# Nanobody mutations against an antitoxin domain protein

The target is the antitoxin Xre/MbcA/ParS-like toxin-binding domain-containing protein from Chamaesiphon.

Target sequence: MLYLKSKSKYATRSICRVLNMTEATLAADISVIKSQLETEIAKYQSEIYLRQAKIHALDVFGNSDTVQNWLQEQNPALDGATPADLLNSAAGLERVIDLVNAIRHGVFM

Starting nanobody, numbered sequentially: QLQLVESGGGLVQAGGSMRLSCAASRNTDNYFFGWHRQAPGKQRELVAKIFKGFTDYADSVKGRFTISRDNTKNTVYLQMNSLKVEDTAVYYCAAFNVSTLESYWGQGTQVTVSS

All structures and mutation effects described here come from computer predictions, not from measurements.

## Leucine 101 to valine

What happens when this leucine in the nanobody's CDR3 is shortened? The candidate ranks lower, so the starting sequence remains the working design. Leucine rests against the target's Leu99 and Ala102, whereas valine yields no reliable binding arrangement. It may be too short to reach that hydrophobic patch.

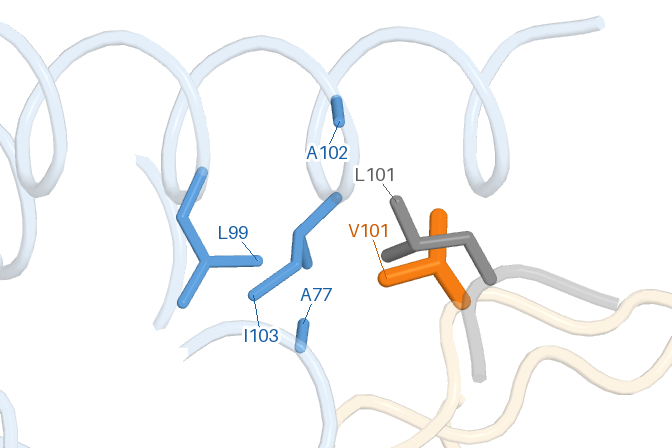
Leucine 101 (gray) to valine (orange), with the target's Ala77, Leu99, Ala102 and Ile103 in blue. Throughout, dashed lines are the polar contacts of just the one model drawn; the text follows the consensus of the predictions, so the two can differ.

## Serine 103 to lysine

How does a long, positive side chain fare here in CDR3? It ranks far higher, and Lys103 joins the working design. Serine only grazes the target's Gly106, while lysine lies against it and hydrogen bonds to the backbone of both Gly106 and Val107. These bonds probably outweigh a lost contact between the binder's Trp105 and the target's Met109.

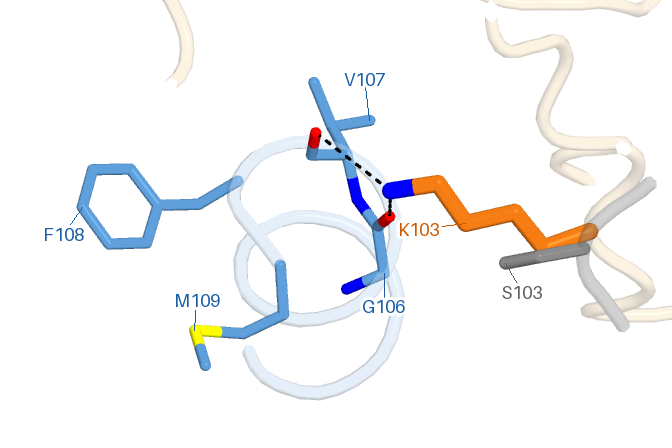
Serine 103 to lysine, beside target residues Gly106 through Met109.

## Phenylalanine 96 to methionine

Can a flexible chain stand in for this CDR3 ring? The candidate is predicted to bind far worse. Phenylalanine covers the target's Ile103, Gly106 and Val107, but methionine misses Val107, and the binder's Lys103 loses its bond to that residue too. The broad ring may steady this whole patch.

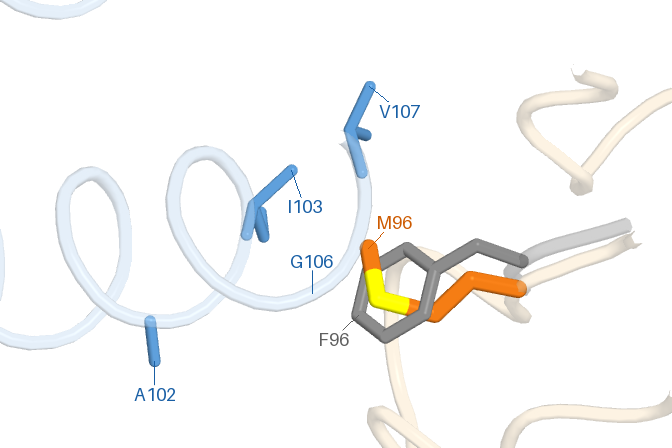
Phenylalanine 96 to methionine, with the target's Ile103, Gly106 and Val107.

## Leucine 101 to aspartate

What does a negative charge do at binder position 101? The design ranks far lower. Leucine's contact with the target's Leu99 gives way to glancing contacts with Ala102 and Ile103, and the binder's Lys103 loses its bond to target Val107. This nonpolar surface probably cannot compensate a carboxylate for leaving water.

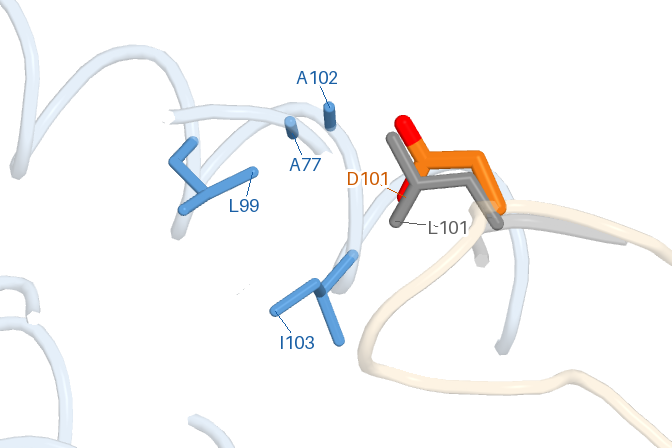
Leucine 101 to aspartate, near the target's Leu99, Ala102 and Ile103.

## Phenylalanine 51 to methionine

Is methionine a match for this phenylalanine in CDR2? No, predicted binding is far worse. The ring spans the target's Phe61 and Thr66, while methionine reaches only Phe61. A flat aromatic face seems better shaped to meet both at once.

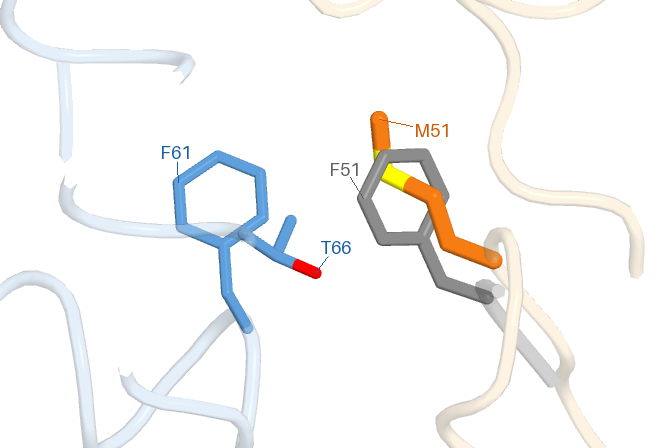
Phenylalanine 51 to methionine, alongside the target's Phe61 and Thr66.

## Phenylalanine 54 to methionine

How does the same swap play out farther along CDR2? This candidate ranks lower. Both side chains touch the target's Phe61 and Gly62, so the local contacts do not explain the drop. Elsewhere, the binder's Lys103 loses its hydrogen bond to target Val107, which may contribute.

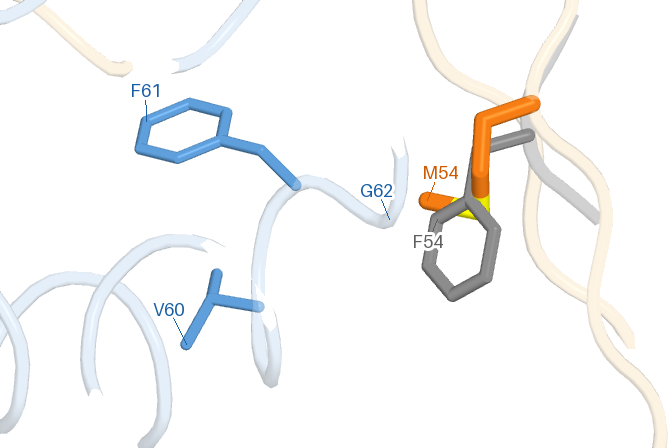
Phenylalanine 54 to methionine, with the target's Val60, Phe61 and Gly62.

## Phenylalanine 32 to asparagine

What if a small amide replaces this CDR1 ring? The result ranks far lower. Phenylalanine nestles among the target's Val60, Phe61 and Val107, and with asparagine the nanobody cannot be placed with any certainty. A short polar group is probably poor cover for such a hydrophobic cluster.

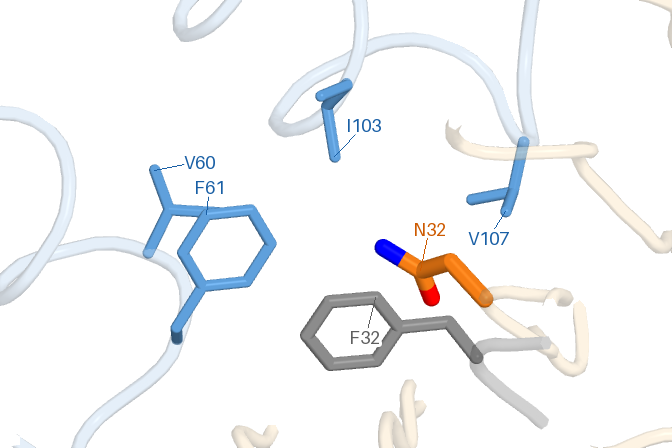
Phenylalanine 32 to asparagine, near the target's Val60, Phe61, Ile103 and Val107.

## Leucine 101 to isoleucine

Does it matter where the side chain at binder position 101 branches? It does, as isoleucine is predicted to bind worse. It meets the target's Leu99 just as leucine does, but target Val107 loses both its contact with the binder's Phe96 and its bond from Lys103. Branching next to the backbone may nudge CDR3 out of position.

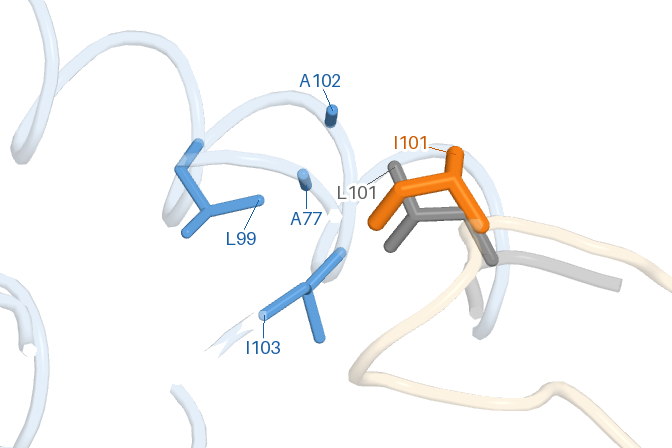
Leucine 101 to isoleucine, beside the target's Leu99, Ala102 and Ile103.

## Phenylalanine 96 to tryptophan

How does a larger ring fare at binder position 96? It ranks far lower. Phenylalanine lies across the target's Ile103, Gly106 and Val107, whereas tryptophan bonds to the Ile103 backbone and leans on Gly106 and Phe108.

The nanobody shifts, bringing its Phe54 to target Val60 and its Val98 to target Trp70, while its Phe32 contact and Lys103 bond with target Val107 disappear. The extra bulk seems to force a less favorable fit despite the new contacts.

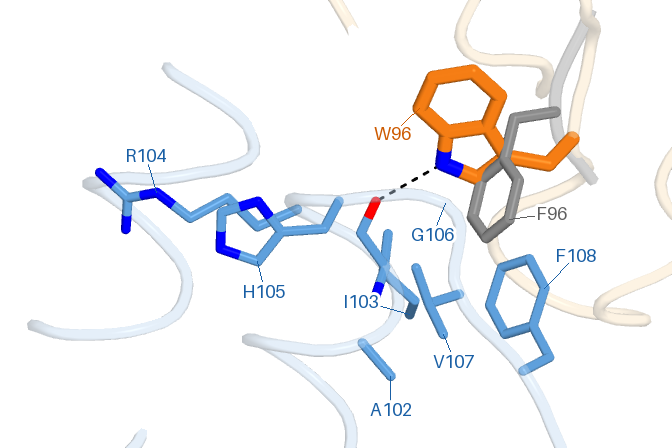
Phenylalanine 96 to tryptophan, with target residues Ala102 through Phe108.

## Phenylalanine 32 to tryptophan

And what does tryptophan do in CDR1? The candidate is predicted to bind far worse. Tryptophan retains the target's Val60 and Val107 but gives up Phe61. The binder's Lys49 gains a contact with target Phe108, while its Lys103 loses the bond to Val107. Ring shape apparently matters here as well as hydrophobicity.

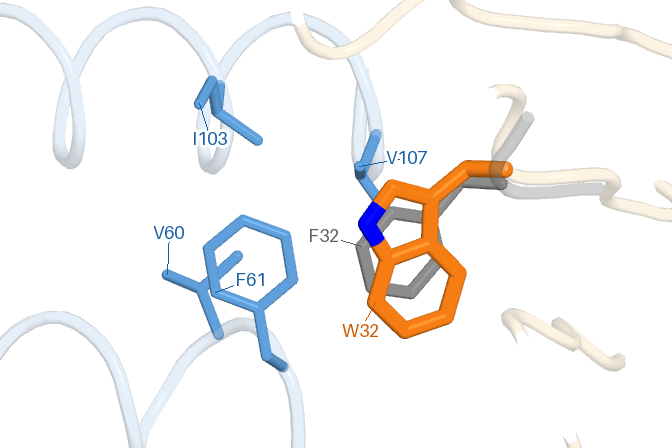
Phenylalanine 32 to tryptophan, alongside the target's Val60, Phe61 and Val107.

## Phenylalanine 51 to isoleucine

Can a branched hydrophobic residue serve at binder position 51? Isoleucine ranks far lower. Where phenylalanine sits against the target's Phe61 and Thr66, this candidate gives no dependable model of the complex. Together with the methionine result, that suggests a need for the ring itself.

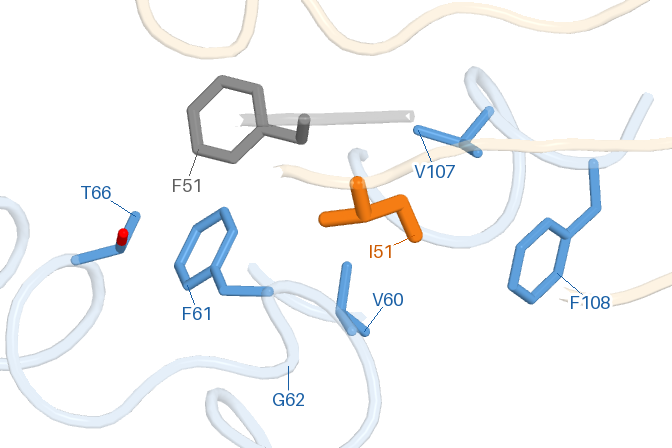
Phenylalanine 51 to isoleucine, with target residues including Phe61 and Thr66.

## Lysine 52 to methionine

What follows from removing this CDR2 charge? Predicted binding is worse. In the working design, lysine merely brushes the target's Asn63 and Thr66, and methionine brushes only Thr66, so the cause may be indirect. The binder's Phe54 trades target Phe61 for Asn63, and its Lys49 gains target Phe108, but its Phe96 contact and Lys103 bond with target Val107 are lost.

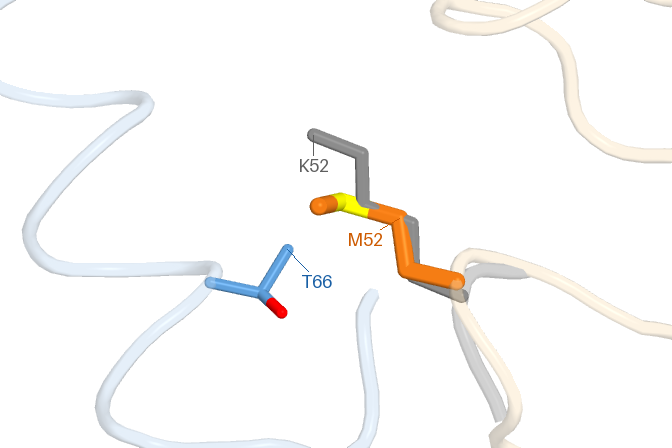
Lysine 52 to methionine, near the target's Thr66.

## Serine 99 to tyrosine

What happens when this CDR3 serine becomes aromatic? The candidate ranks higher and becomes the working design, carrying both Tyr99 and Lys103. Serine skims the target's Asn75, Pro76 and Ala77, while tyrosine settles against Trp70, Glu73, Asn75 and Pro76. Its ring probably fills space left open by serine, and proline and tryptophan are common partners for an aromatic face.

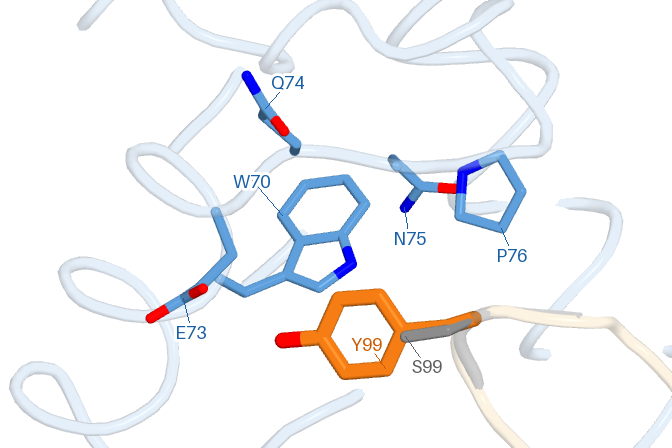
Serine 99 to tyrosine, with the target's Trp70, Glu73, Asn75 and Pro76.

## Lysine 103 to tyrosine

Does tyrosine also suit binder position 103? No, it is predicted to bind far worse. Lysine bonds to the backbone of the target's Gly106 and Val107, whereas tyrosine leaves the nanobody's placement uncertain. A rigid ring probably cannot present a hydrogen bond donor the way lysine's flexible chain does.

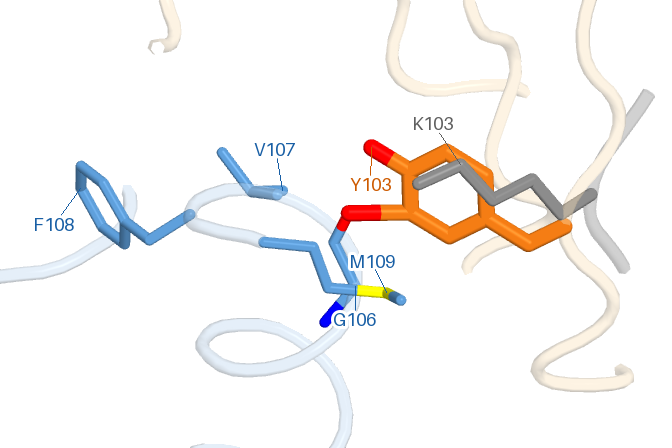
Lysine 103 to tyrosine, beside target residues Gly106 through Met109.

## Phenylalanine 32 to serine

How does a very small residue do at binder position 32? Serine ranks far lower. Phenylalanine bridges the target's Val60, Phe61 and Val107, and with serine no trustworthy complex emerges. Like asparagine, it seems too small and polar for this site.

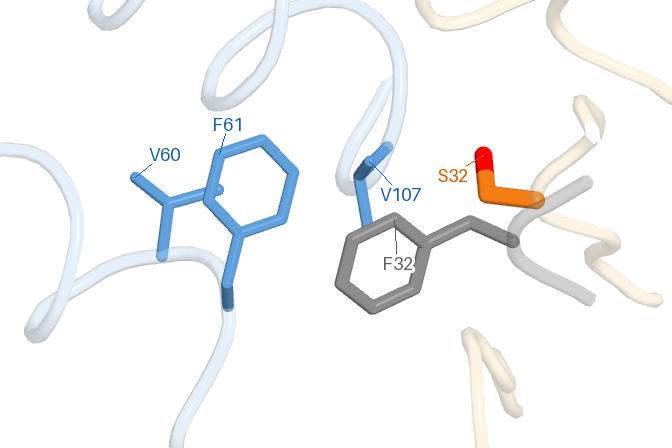
Phenylalanine 32 to serine, near the target's Val60, Phe61 and Val107.

## Phenylalanine 54 to methionine, with Tyr99 present

Does this mutation behave differently now that the binder carries Tyr99? It again ranks lower. Contacts with the target's Phe61 and Gly62 persist, leaving no clear local explanation. The binder's Tyr99 gains a hydrogen bond to target Glu73, but its Lys49 contact and Lys103 bond with target Val107 vanish, perhaps the costlier change.

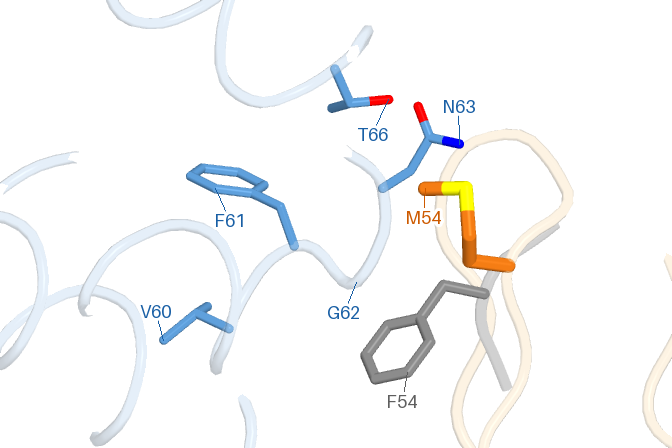
Phenylalanine 54 to methionine, with target residues including Phe61, Gly62 and Asn63.

## Phenylalanine 54 to leucine

What about leucine at the same position? The candidate is predicted to bind far worse. Leucine keeps the target's Gly62 but exchanges Phe61 for Asn63. Once more, the binder's Tyr99 bonds to target Glu73 while its Lys103 releases target Val107. Losing Phe61 may explain why leucine costs more than methionine.

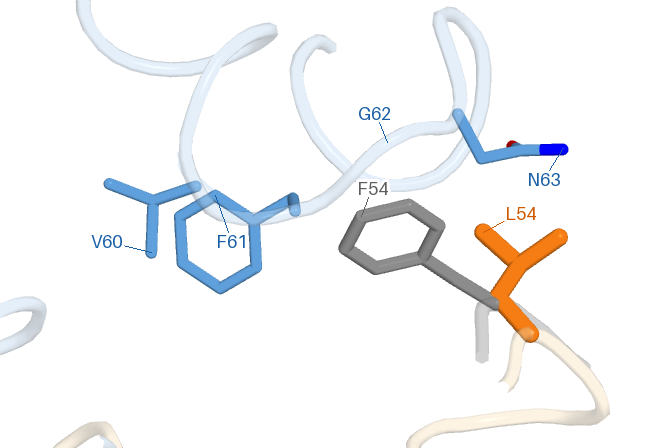
Phenylalanine 54 to leucine, alongside target residues Val60 through Asn63.

## Valine 98 to glutamate

How does an acid compare with this CDR3 valine? It ranks far lower. Glutamate preserves valine's contacts with the target's Phe61 and Ile103 and adds a hydrogen bond to Trp70, but sits near the target's negative Glu73. The binder's Tyr99 bonds to Glu73 yet no longer lies snugly against it or Trp70, and its Lys49 leaves target Val107. Repulsion and disturbed packing probably outweigh the added bonds.

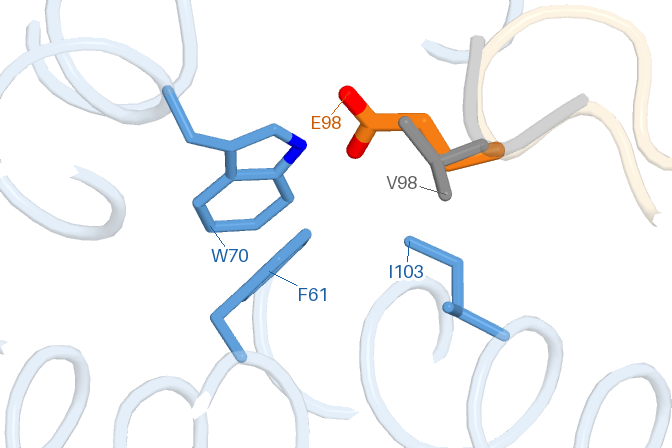
Valine 98 to glutamate, with the target's Phe61, Trp70 and Ile103.

## Leucine 101 to aspartate, with Tyr99 present

Does the binder's Tyr99 change how aspartate fares at position 101? Predicted binding is again far worse. Leucine touches the target's Leu99, while aspartate this time produces no credible bound arrangement. The likely reason is still a charge facing a hydrophobic surface.

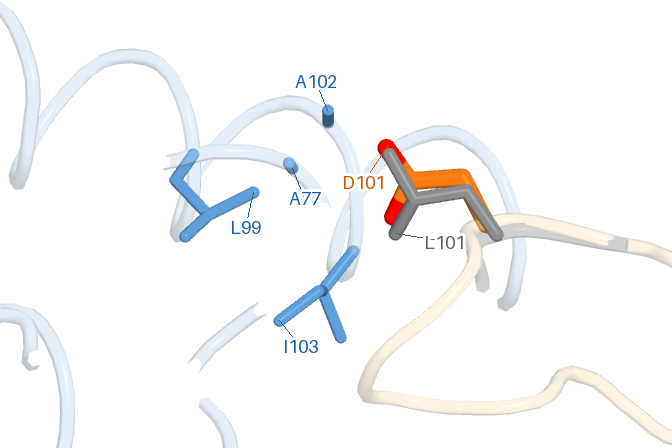
Leucine 101 to aspartate, near the target's Ala77, Leu99, Ala102 and Ile103.

## What does this target want from a binder?

The best design overall combines serine 103 to lysine with serine 99 to tyrosine. It ranks far higher than the start, and its interface is predicted with confidence.

Final sequence: QLQLVESGGGLVQAGGSMRLSCAASRNTDNYFFGWHRQAPGKQRELVAKIFKGFTDYADSVKGRFTISRDNTKNTVYLQMNSLKVEDTAVYYCAAFNVYTLEKYWGQGTQVTVSS

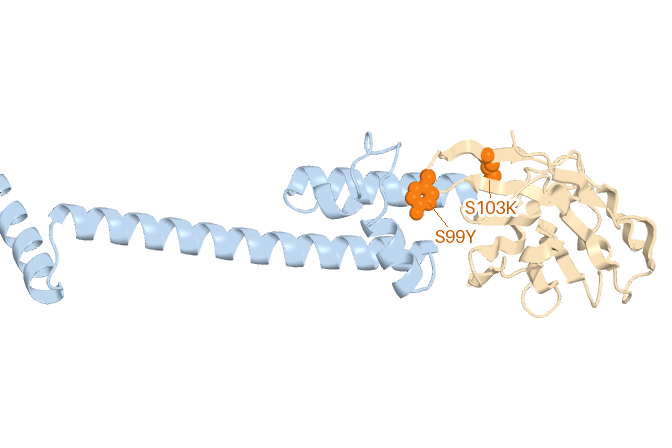
The final complex, with the target pale blue, the binder pale orange and its mutated Tyr99 and Lys103 side chains as orange spheres.

The predictions favor phenylalanines at binder positions 32, 51, 54 and 96, covering the largely hydrophobic target surface around Val60, Phe61, Ile103 and Val107. Beside them, they favor the binder's Val98 against target Phe61 and Ile103, and its Leu101 against target Leu99. Tyrosine at binder position 99 extends the interface to the target's Trp70 and Pro76, while lysine at 103 reaches the target backbone at Gly106 and Val107. Lysine is also preferred to methionine at binder position 52, despite little direct contact.

The predictions disfavor replacing the phenylalanines with nonaromatic residues, enlarging those at 32 or 96 to tryptophan, and placing acids at 98 or 101. Valine or isoleucine at 101 and tyrosine at 103 also rank lower. Many lower-ranked candidates loosen their hold on the target's Val107, so a new contact is best weighed against what it disturbs elsewhere.